The target was a DUF3768 domain-containing protein: MDTKTIRIRSLNDELRQNLAGGVAVMTPGIAAPGEEAVARIVKTIAVFDDFCNANDPHEEHDFGSFEAEGHTIFFKIDLYKKPNVKDANGEPVVTRGLTIMLANEY

The starting binder was a nanobody (VHH), numbered here sequentially along its chain: QVQLAESGGGLVQPGGSLRLSCSASGGSAGILKMGWYRQAPGKQRELVASIGMLLPGSTNYADSVKGRFTISRDNVEKRVYLEMNNLKPEDTAVYYCNADVFGDDYWGQGTQVTVSS

Co-folded model of the target and the binder:
């Protein structure tokens, strides 16, 4: 696994495990049962380790699926480019985003 | 082991403003909500403002501070801010930063806000 993939995985894991280094978003289906259910879902996502070649072929830890709260739940991490903002190397500045959703909301 | 560090308290005249800041460190995994509580002498600790750390983040304010106080957050740095405007003597209290980590509450040491002419 190359240095770029190690860094991407580390940033995705930090966001997934600690809700840090980016933003976290929940869909209406995730929010609807209330704060206690959201807390259980977020905890499950933080400790999730069921990555394999079938669901994580690039080894970046940017997607996962599990059963919780009577639903199939997905989490997905994407990069979003900020318009008109560049870093020191002239590359677009990006924001890492974790989306938590029901499978039927995907 | 979440550790919360508060700053920004002090003495201010009625009608004045203060900005409180709180940062979370030391294992900030799963902070779902951050906010501020206050406790005046002889009173119970009460919610002042809270903000959800997931989007769409909801804010919640005590009725006594609505329109005067504003809570905001920095998810990347795990910080929360409380802008307190048009301060009144009844706002005098120790203000505590709070973090909800998987349903468990963590508290800062508190910072004194005194509003006196």
């Amino acid at each position: 696994m190359d240095t770029k993939t190690i860094r991407i995985r580390s940033l995705n894991d930090e966001l997934r495990q600690n809700l840090a280094g980016g933003v976290a978003v929940m869909t209406p289906g995730i929010a609807a049962p209330g704060e206690e259910a959201v807390a259980r879902i977020v905890k499950t996502i933080a400790v999730f380790d069921d990555f394999c070649n079938a669901n994580d072929p690039h080894e970046e830890h940017d997607f996962g699926s599990f059963e919780a709260e009577g639903h199939t739940i997905f989490f997905k991490i994407d990069l979003y480019k900020k318009p008109n903002v560049k870093d020191a190397n002239g590359e677009p500045v990006v924001t890492r985003g974790l989306t938590i959703m029901l499978a039927n909301e995907y | 082991q979440v550790q919360l560090a508060e700053s920004g308290g002090g003495l201010v005249q009625p009608g004045g403003s203060l900005r409180l800041s709180c940062s979370a460190s030391g294992g900030s995994a799963g902070i779902l909500k951050m906010g501020w509580y206050r406790q005046a002498p002889g009173k119970q600790r009460e919610l002042v403002a809270s903000i959800g750390m997931l989007l769409p983040g909801s804010t919640n304010y005590a009725d006594s501070v609505k329109g005067r106080f504003t809570i905001s957050r920095d998810n990347v740095e795990k910080r929360v801010y409380l802008e307190m405007n048009n301060l009144k003597p009844e706002d005098t209290a120790v203000y505590y930063c709070n973090a909800d980590v998987f349903g468990d509450d963590y508290w800062g040491q508190g910072t004194q806000v005194t509003v006196s002419s």

All structures and binding outcomes were predicted by computation, and none was measured.

The first variant combined Gly30His in the binder's CDR1 with Pro56Tyr in CDR2. The starting design, which served as the first reference, could not be placed reliably on the target, so neither original residue had assignable contacts. Put simply, the pair was predicted to make the binder stick less tightly. The variant's placement was also uncertain, leaving the loss unexplained, and both substitutions were dropped.

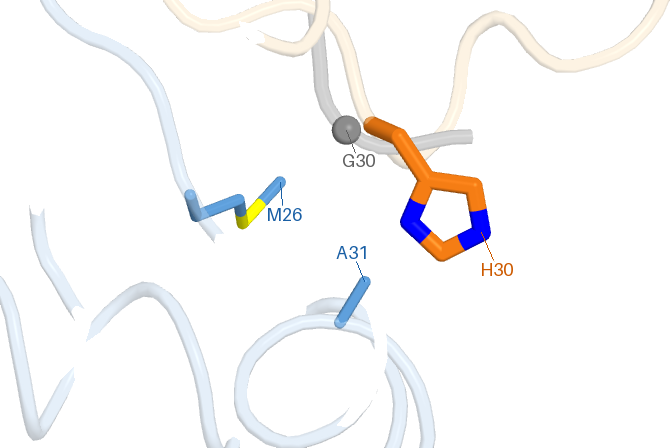
Gly30His is shown with target Met26 and Ala31, with the old residue in gray, the new side chain in orange and target residues in blue. The close-ups each come from a single predicted structure, whose polar contacts are dashed; the text goes by what most predictions agree on, which may be fewer bonds.

Ser28Thr and Ile31Trp enlarged two CDR1 side chains whose partners on the target were unknown. In the prediction, this variant behaved as a compromised binder. No dependable binding geometry emerged to show why, and the starting design remained the reference.

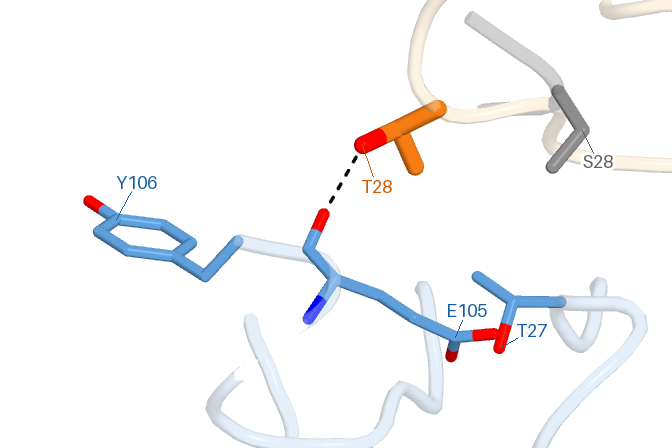
Ser28Thr is shown with target Thr27, Glu105 and Tyr106.

Lys33Arg kept a positive charge in CDR1, while Leu54Gly and Leu55Asn removed two hydrophobic side chains from CDR2. None of the original residues had defined contacts. Against the reference, the variant lost on predicted affinity and was discarded. It offered no trustworthy interface from which to infer a cause.

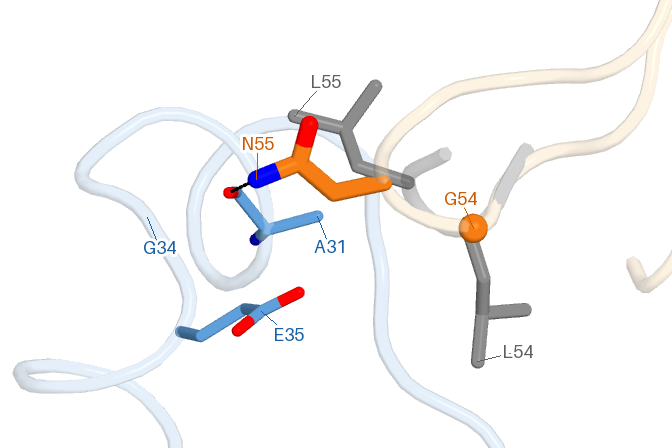
Leu54Gly and Leu55Asn are shown with target Ala31, Gly34 and Glu35.

Met53Ile exchanged a flexible CDR2 side chain, again without known partners, for a β-branched one. The substitution was expected to loosen binding and was not kept. The complex remained too uncertain to supply a reason.

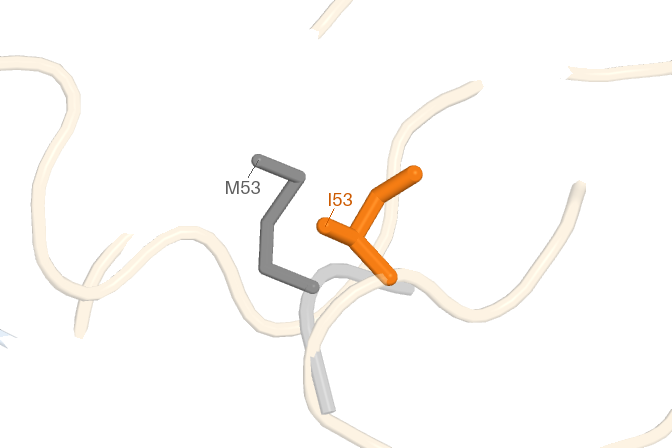
Met53Ile is shown with no target residue close enough to be drawn.

Ser28Gly removed a small polar side chain, with no established contacts, from CDR1. This variant behaved as an improved binder in the calculation and became the reference. The nanobody now took up a defined position, with the backbone of Gly28 hydrogen-bonded to target Asn18. Glycine permits backbone angles that other residues disfavor, which may have let the loop settle against the target.

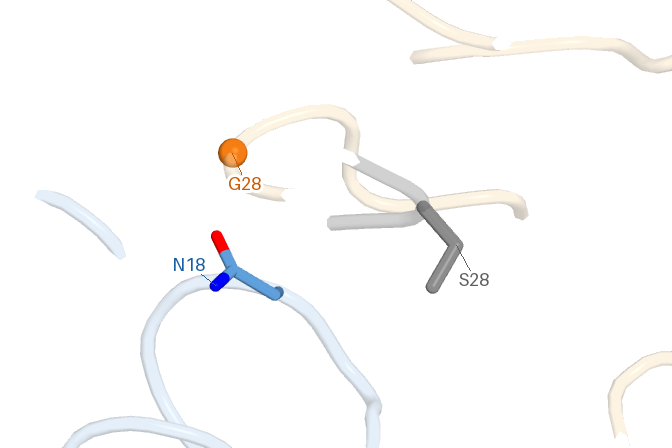
Ser28Gly is shown with target Asn18.

Gly30Ser, Ser58Gly and Phe102Leu altered all three CDRs together. Binder Gly30 had only grazed target Gln17, Asn18 and Leu19, Ser58 had made no persistent contact, and Phe102 had rested against target Val42 and Lys43. Against the reference, the variant won on predicted affinity, and all three substitutions were carried forward.

Ser30 formed a hydrogen bond to the backbone of target Gln17 and lay against target Leu19. Leu102 kept the partners of the phenylalanine, and Gly58 still had none. Binder Asp100 also came near target Glu35, a potentially repulsive pairing. The serine's new contacts were a plausible source of the gain, but no substitution was tested alone.

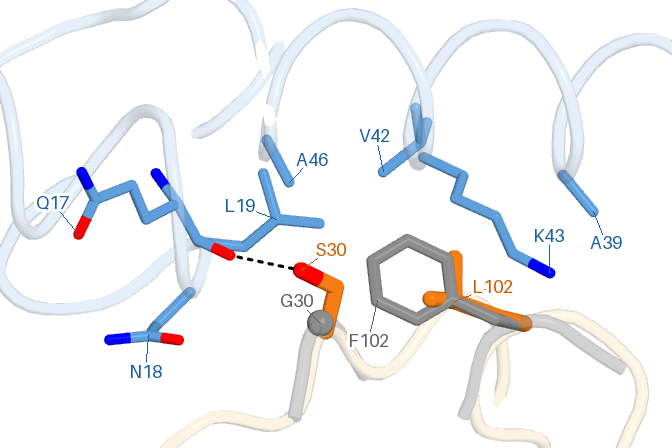
Phe102Leu and Gly30Ser are shown with target Gln17, Asn18, Leu19, Ala39, Val42, Lys43 and Ala46.

Gly28Thr, Ser30His and Leu54Trp each introduced a larger residue. In the reference, Gly28 brushed target Asn18, Ser30 engaged target Gln17 and Leu19, and Leu54 nestled against target Ala24 and Met26. Put simply, the combination was predicted to make the binder stick far less tightly, and it was rejected. The variant had no reliable position on the target. Crowding or reduced loop flexibility could have been responsible, though the three effects could not be separated.

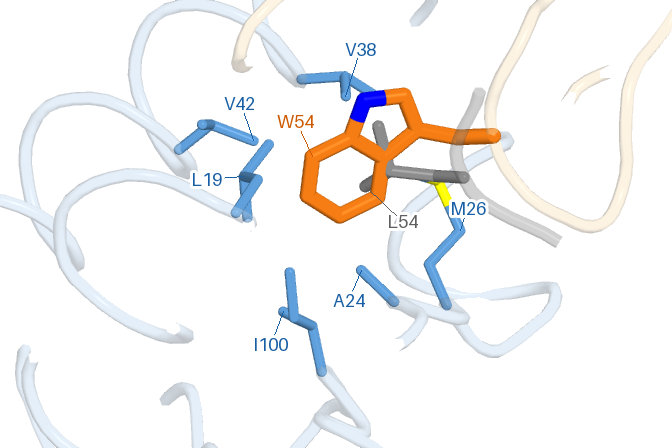
Leu54Trp is shown with target Leu19, Ala24, Met26, Val38, Val42 and Ile100.

Asp100Glu lengthened the acidic CDR3 side chain that lay near target Glu35. The variant was modelled as a severely compromised binder and was set aside. Its contacts could not be resolved. The extra methylene group may have brought the two negative charges closer, so that a seemingly conservative exchange increased repulsion.

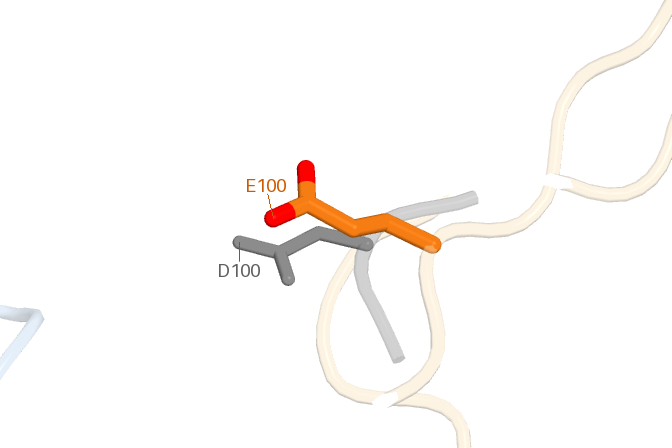
Asp100Glu is shown with no target residue near enough to appear.

Leu55Ser placed a small polar residue in CDR2. Leu55 had formed backbone-to-backbone hydrogen bonds with target Ala24 and Met26, on a β-strand, while leaning on the intervening Val25. Against the reference, the variant lost heavily on computed affinity and was not retained. The binder could no longer be placed with confidence. Serine has the same backbone groups, so the result suggested that this pairing needed support from a hydrophobic side chain.

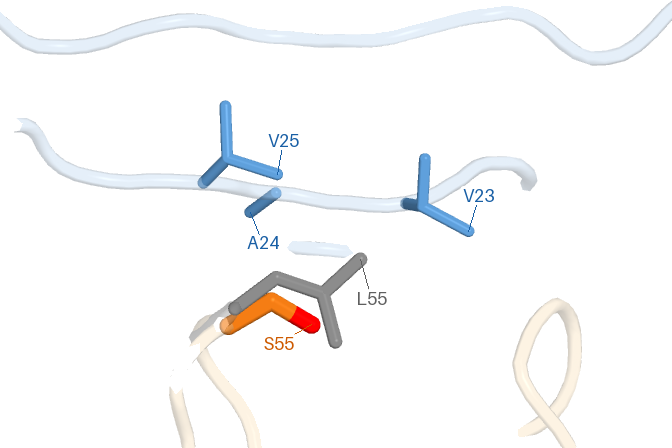
Leu55Ser is shown with target Val23, Ala24 and Val25.

Ile31Phe introduced an aromatic ring at a CDR1 position that had made only glancing contact with target Leu19. It was predicted to weaken the binder's hold greatly, and Ile31 stayed. No credible arrangement of the complex remained. So slight an original contact did not explain the loss, although isoleucine may have helped to shape the loop.

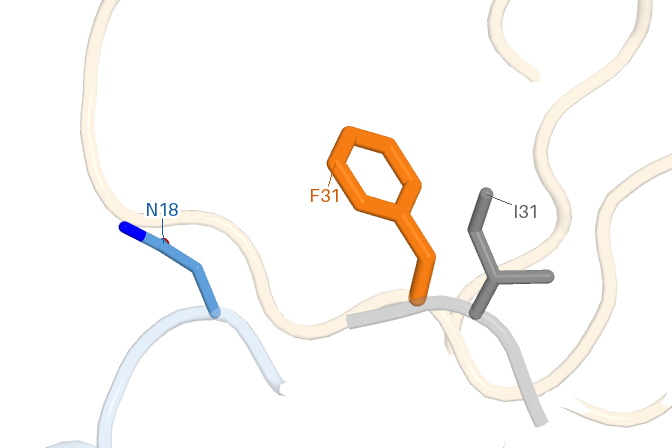
Ile31Phe is shown with target Asn18.

Ala29Gly removed a methyl group from a CDR1 residue whose backbone was hydrogen-bonded to target Asn18. In the model, the variant behaved as an improved binder, and it became the reference. Gly29 itself only skimmed Asn18, but binder Leu54 gained contact with target Leu19, and binder Asp100 no longer sat close to target Glu35. A more flexible loop may have allowed a better fit elsewhere, outweighing the lost hydrogen bond.

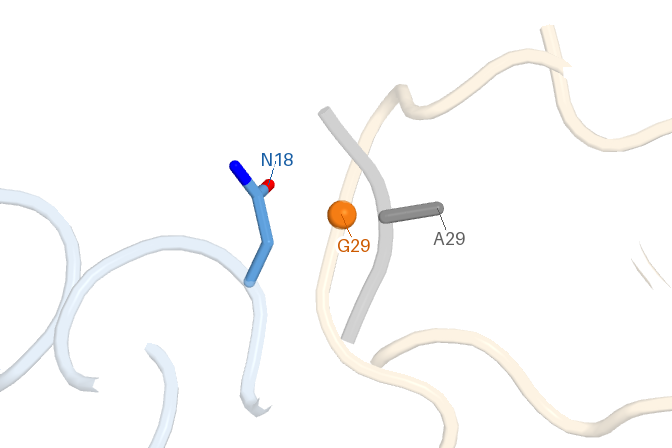
Ala29Gly is shown with target Asn18.

Leu54Thr and Leu55Val put shorter, β-branched residues into CDR2. Leu54 had contacted target Leu19, Ala24 and Met26, while Leu55 had paired with the target strand and rested on its Val25. The variant lost to the reference on predicted affinity, so both leucines were kept. Val55 preserved the contacts of its predecessor, but Thr54 no longer reached Leu19, and binder Ser30 lost its hydrogen bond to target Gln17. These losses probably contributed, although neither substitution could be blamed alone.

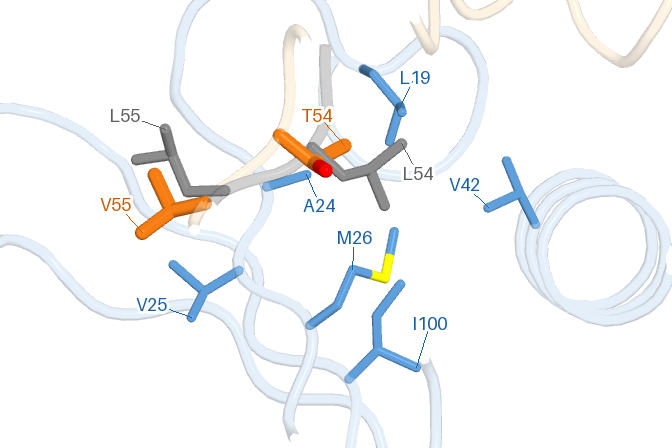
Leu54Thr and Leu55Val are shown with target Leu19, Ala24, Val25, Met26, Val42 and Ile100.

Gly29Ser added a small polar side chain where glycine had lightly touched target Asn18. Put simply, the binder was now expected to stick much less tightly, and the substitution was dropped. Ser29 made the same marginal contact, so the contacts did not account for the result. Since glycine had also outperformed alanine, this position may have favored a backbone shape most easily reached without a side chain.

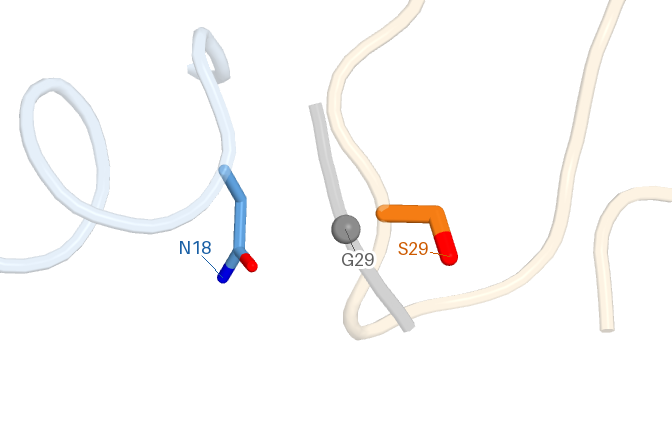
Gly29Ser is shown with target Asn18.

Gly29Leu and Ser30Gly added one CDR1 side chain and removed its neighbor. Gly29 had grazed target Asn18, and Ser30 had bonded to the backbone of target Gln17 while touching Leu19. The variant behaved computationally as a badly compromised binder and was discarded. It lacked a well-defined binding mode, perhaps because position 29 had lost its flexibility, position 30 its hydroxyl group, or both.

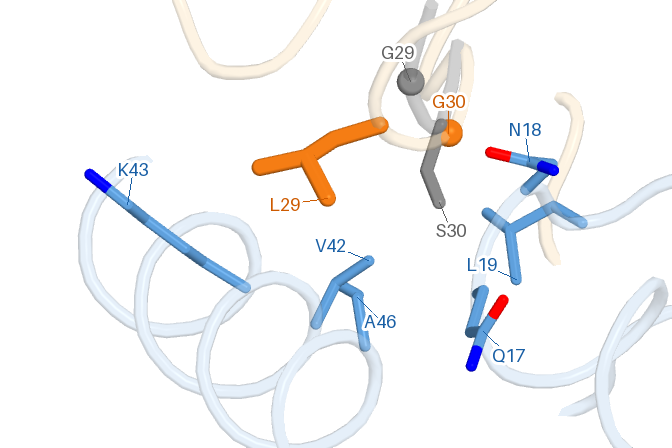
Ser30Gly and Gly29Leu are shown with target Gln17, Asn18, Leu19, Val42, Lys43 and Ala46.

Ser30Asp, Ile31Arg and Leu32Ile changed three consecutive CDR1 residues. Ser30 had engaged target Gln17 and Leu19, Ile31 had just reached that same leucine, and Leu32 had lain against target Ala39 and Val42. Against the reference, the variant lost by a wide margin on predicted affinity and went no further. Its interface was undefined. Charges are costly to bury near hydrophobic residues, which offered one explanation, but altered branching at position 32 could also have mattered.

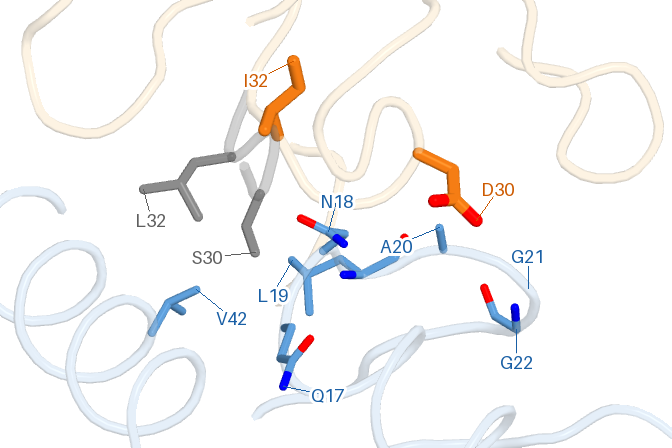
Ser30Asp and Leu32Ile are shown with target Gln17, Asn18, Leu19, Ala20, Gly21, Gly22 and Val42.

Leu32Met in CDR1 was paired with Gly57Ser in CDR2. Leu32 had touched Ala39 and Val42 on a target helix, whereas Gly57 had no lasting partner. Together, the substitutions were predicted to make the binder stick more tightly, and both entered the reference. Met32 lay against target Val38 and Val42, binder Leu102 gained contact with target Ala39, and Ser57 made no consistent contact. The flexible, unbranched methionine may have improved packing along the helix, though an indirect contribution from Ser57 could not be excluded.

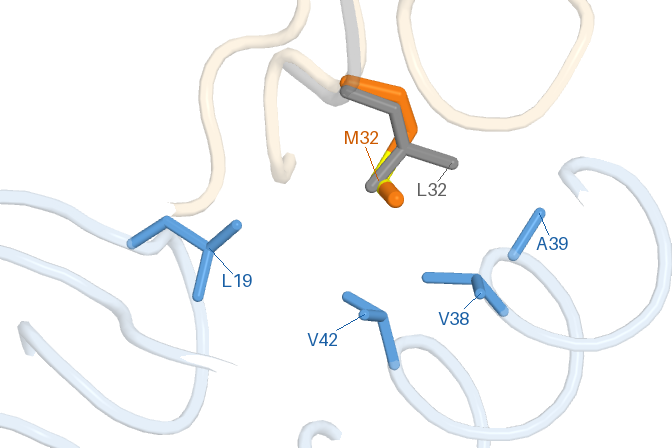
Leu32Met is shown with target Leu19, Val38, Ala39 and Val42.

Ile31Val shortened a CDR1 side chain that had brushed target Asn18 and Leu19, and Leu102Asn replaced the CDR3 residue covering target Ala39, Val42 and Lys43. In the prediction, the variant behaved as a greatly compromised binder, and the reference stood. No dependable complex was obtained. A polar amide probably suited this largely nonpolar patch poorly, but the valine might have shared responsibility.

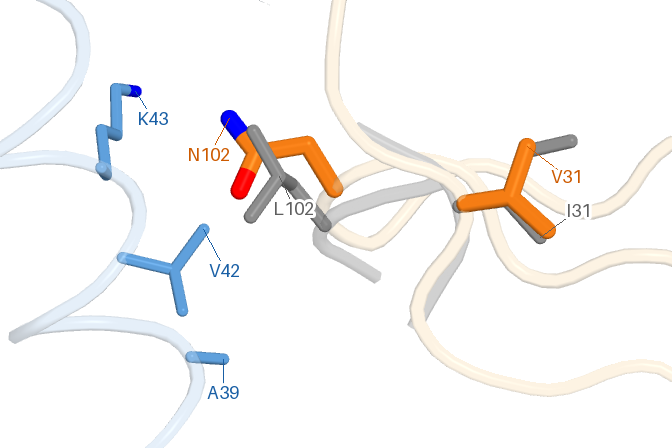
Leu102Asn and Ile31Val are shown with target Ala39, Val42 and Lys43.

Leu102Ile exchanged the same leucine, in contact with target Ala39, Val42 and Lys43, for its isomer. The variant fell far behind the reference on computed affinity and was rejected. Its position on the target was uncertain. Phenylalanine and leucine, both of which had fitted here, branch at the γ-carbon, so the β-branch of isoleucine may have disturbed the packing or the loop's conformation.

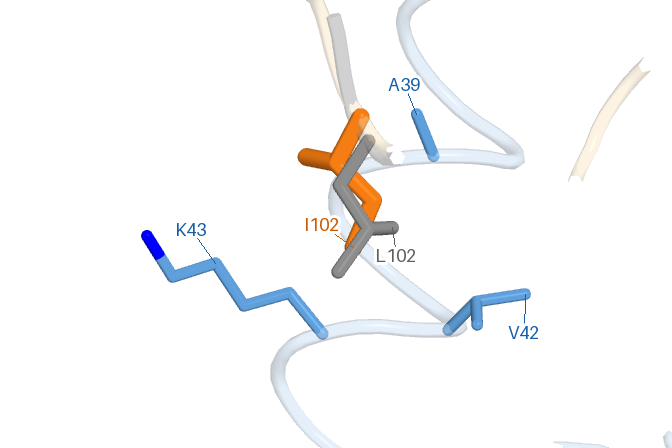
Leu102Ile is shown with target Ala39, Val42 and Lys43.

The best design overall carried Ser28Gly, Ala29Gly, Gly30Ser, Leu32Met, Gly57Ser, Ser58Gly and Phe102Leu. It was predicted to bind far better than the starting nanobody, although its interface was modelled with only moderate confidence.

Its sequence was: QVQLAESGGGLVQPGGSLRLSCSASGGGGSIMKMGWYRQAPGKQRELVASIGMLLPSGTNYADSVKGRFTISRDNVEKRVYLEMNNLKPEDTAVYYCNADVLGDDYWGQGTQVTVSS

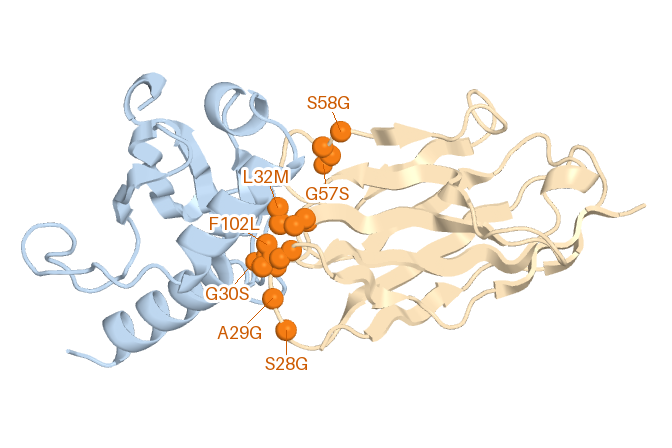
The whole final complex is shown with the target in pale blue, the binder in pale orange and the side chains that differ from the start as orange spheres.

For this target, the predictions favored a binder that engaged three neighboring surfaces. Around target Gln17 to Leu19, they preferred a CDR1 built from small residues, with glycine at positions 28 and 29 and serine at 30. In the final model, the backbone of Gly29 hydrogen-bonded to target Asn18, while Ser30 bonded to the backbone of target Gln17 and touched Leu19.

Along the target strand from Ala24 to Met26, they favored leucines at binder positions 54 and 55, the first bridging to target Leu19 and the second pairing backbone to backbone while covering target Val25. On the target helix, they favored hydrophobic side chains without β-branches: binder Met32 against Val38 and Val42, and binder Leu102 against Ala39, Val42 and Lys43. Binder Lys33 added a salt bridge to target Glu35, while in the framework Val76 rested on target Gly22 and Lys78 hydrogen-bonded to the backbone of target Leu19, although none of these three was varied alone.

The single substitutions argued against a side chain at binder position 29, phenylalanine at 31, serine at 55, glutamate at 100 and isoleucine at 102. Less directly, the combined variants argued against bulk or charge at 30 and 31, replacement of Leu54, and a polar residue at 102. The predictions thus favored a flexible CDR1 supported by hydrophobic side chains of the appropriate length and branching.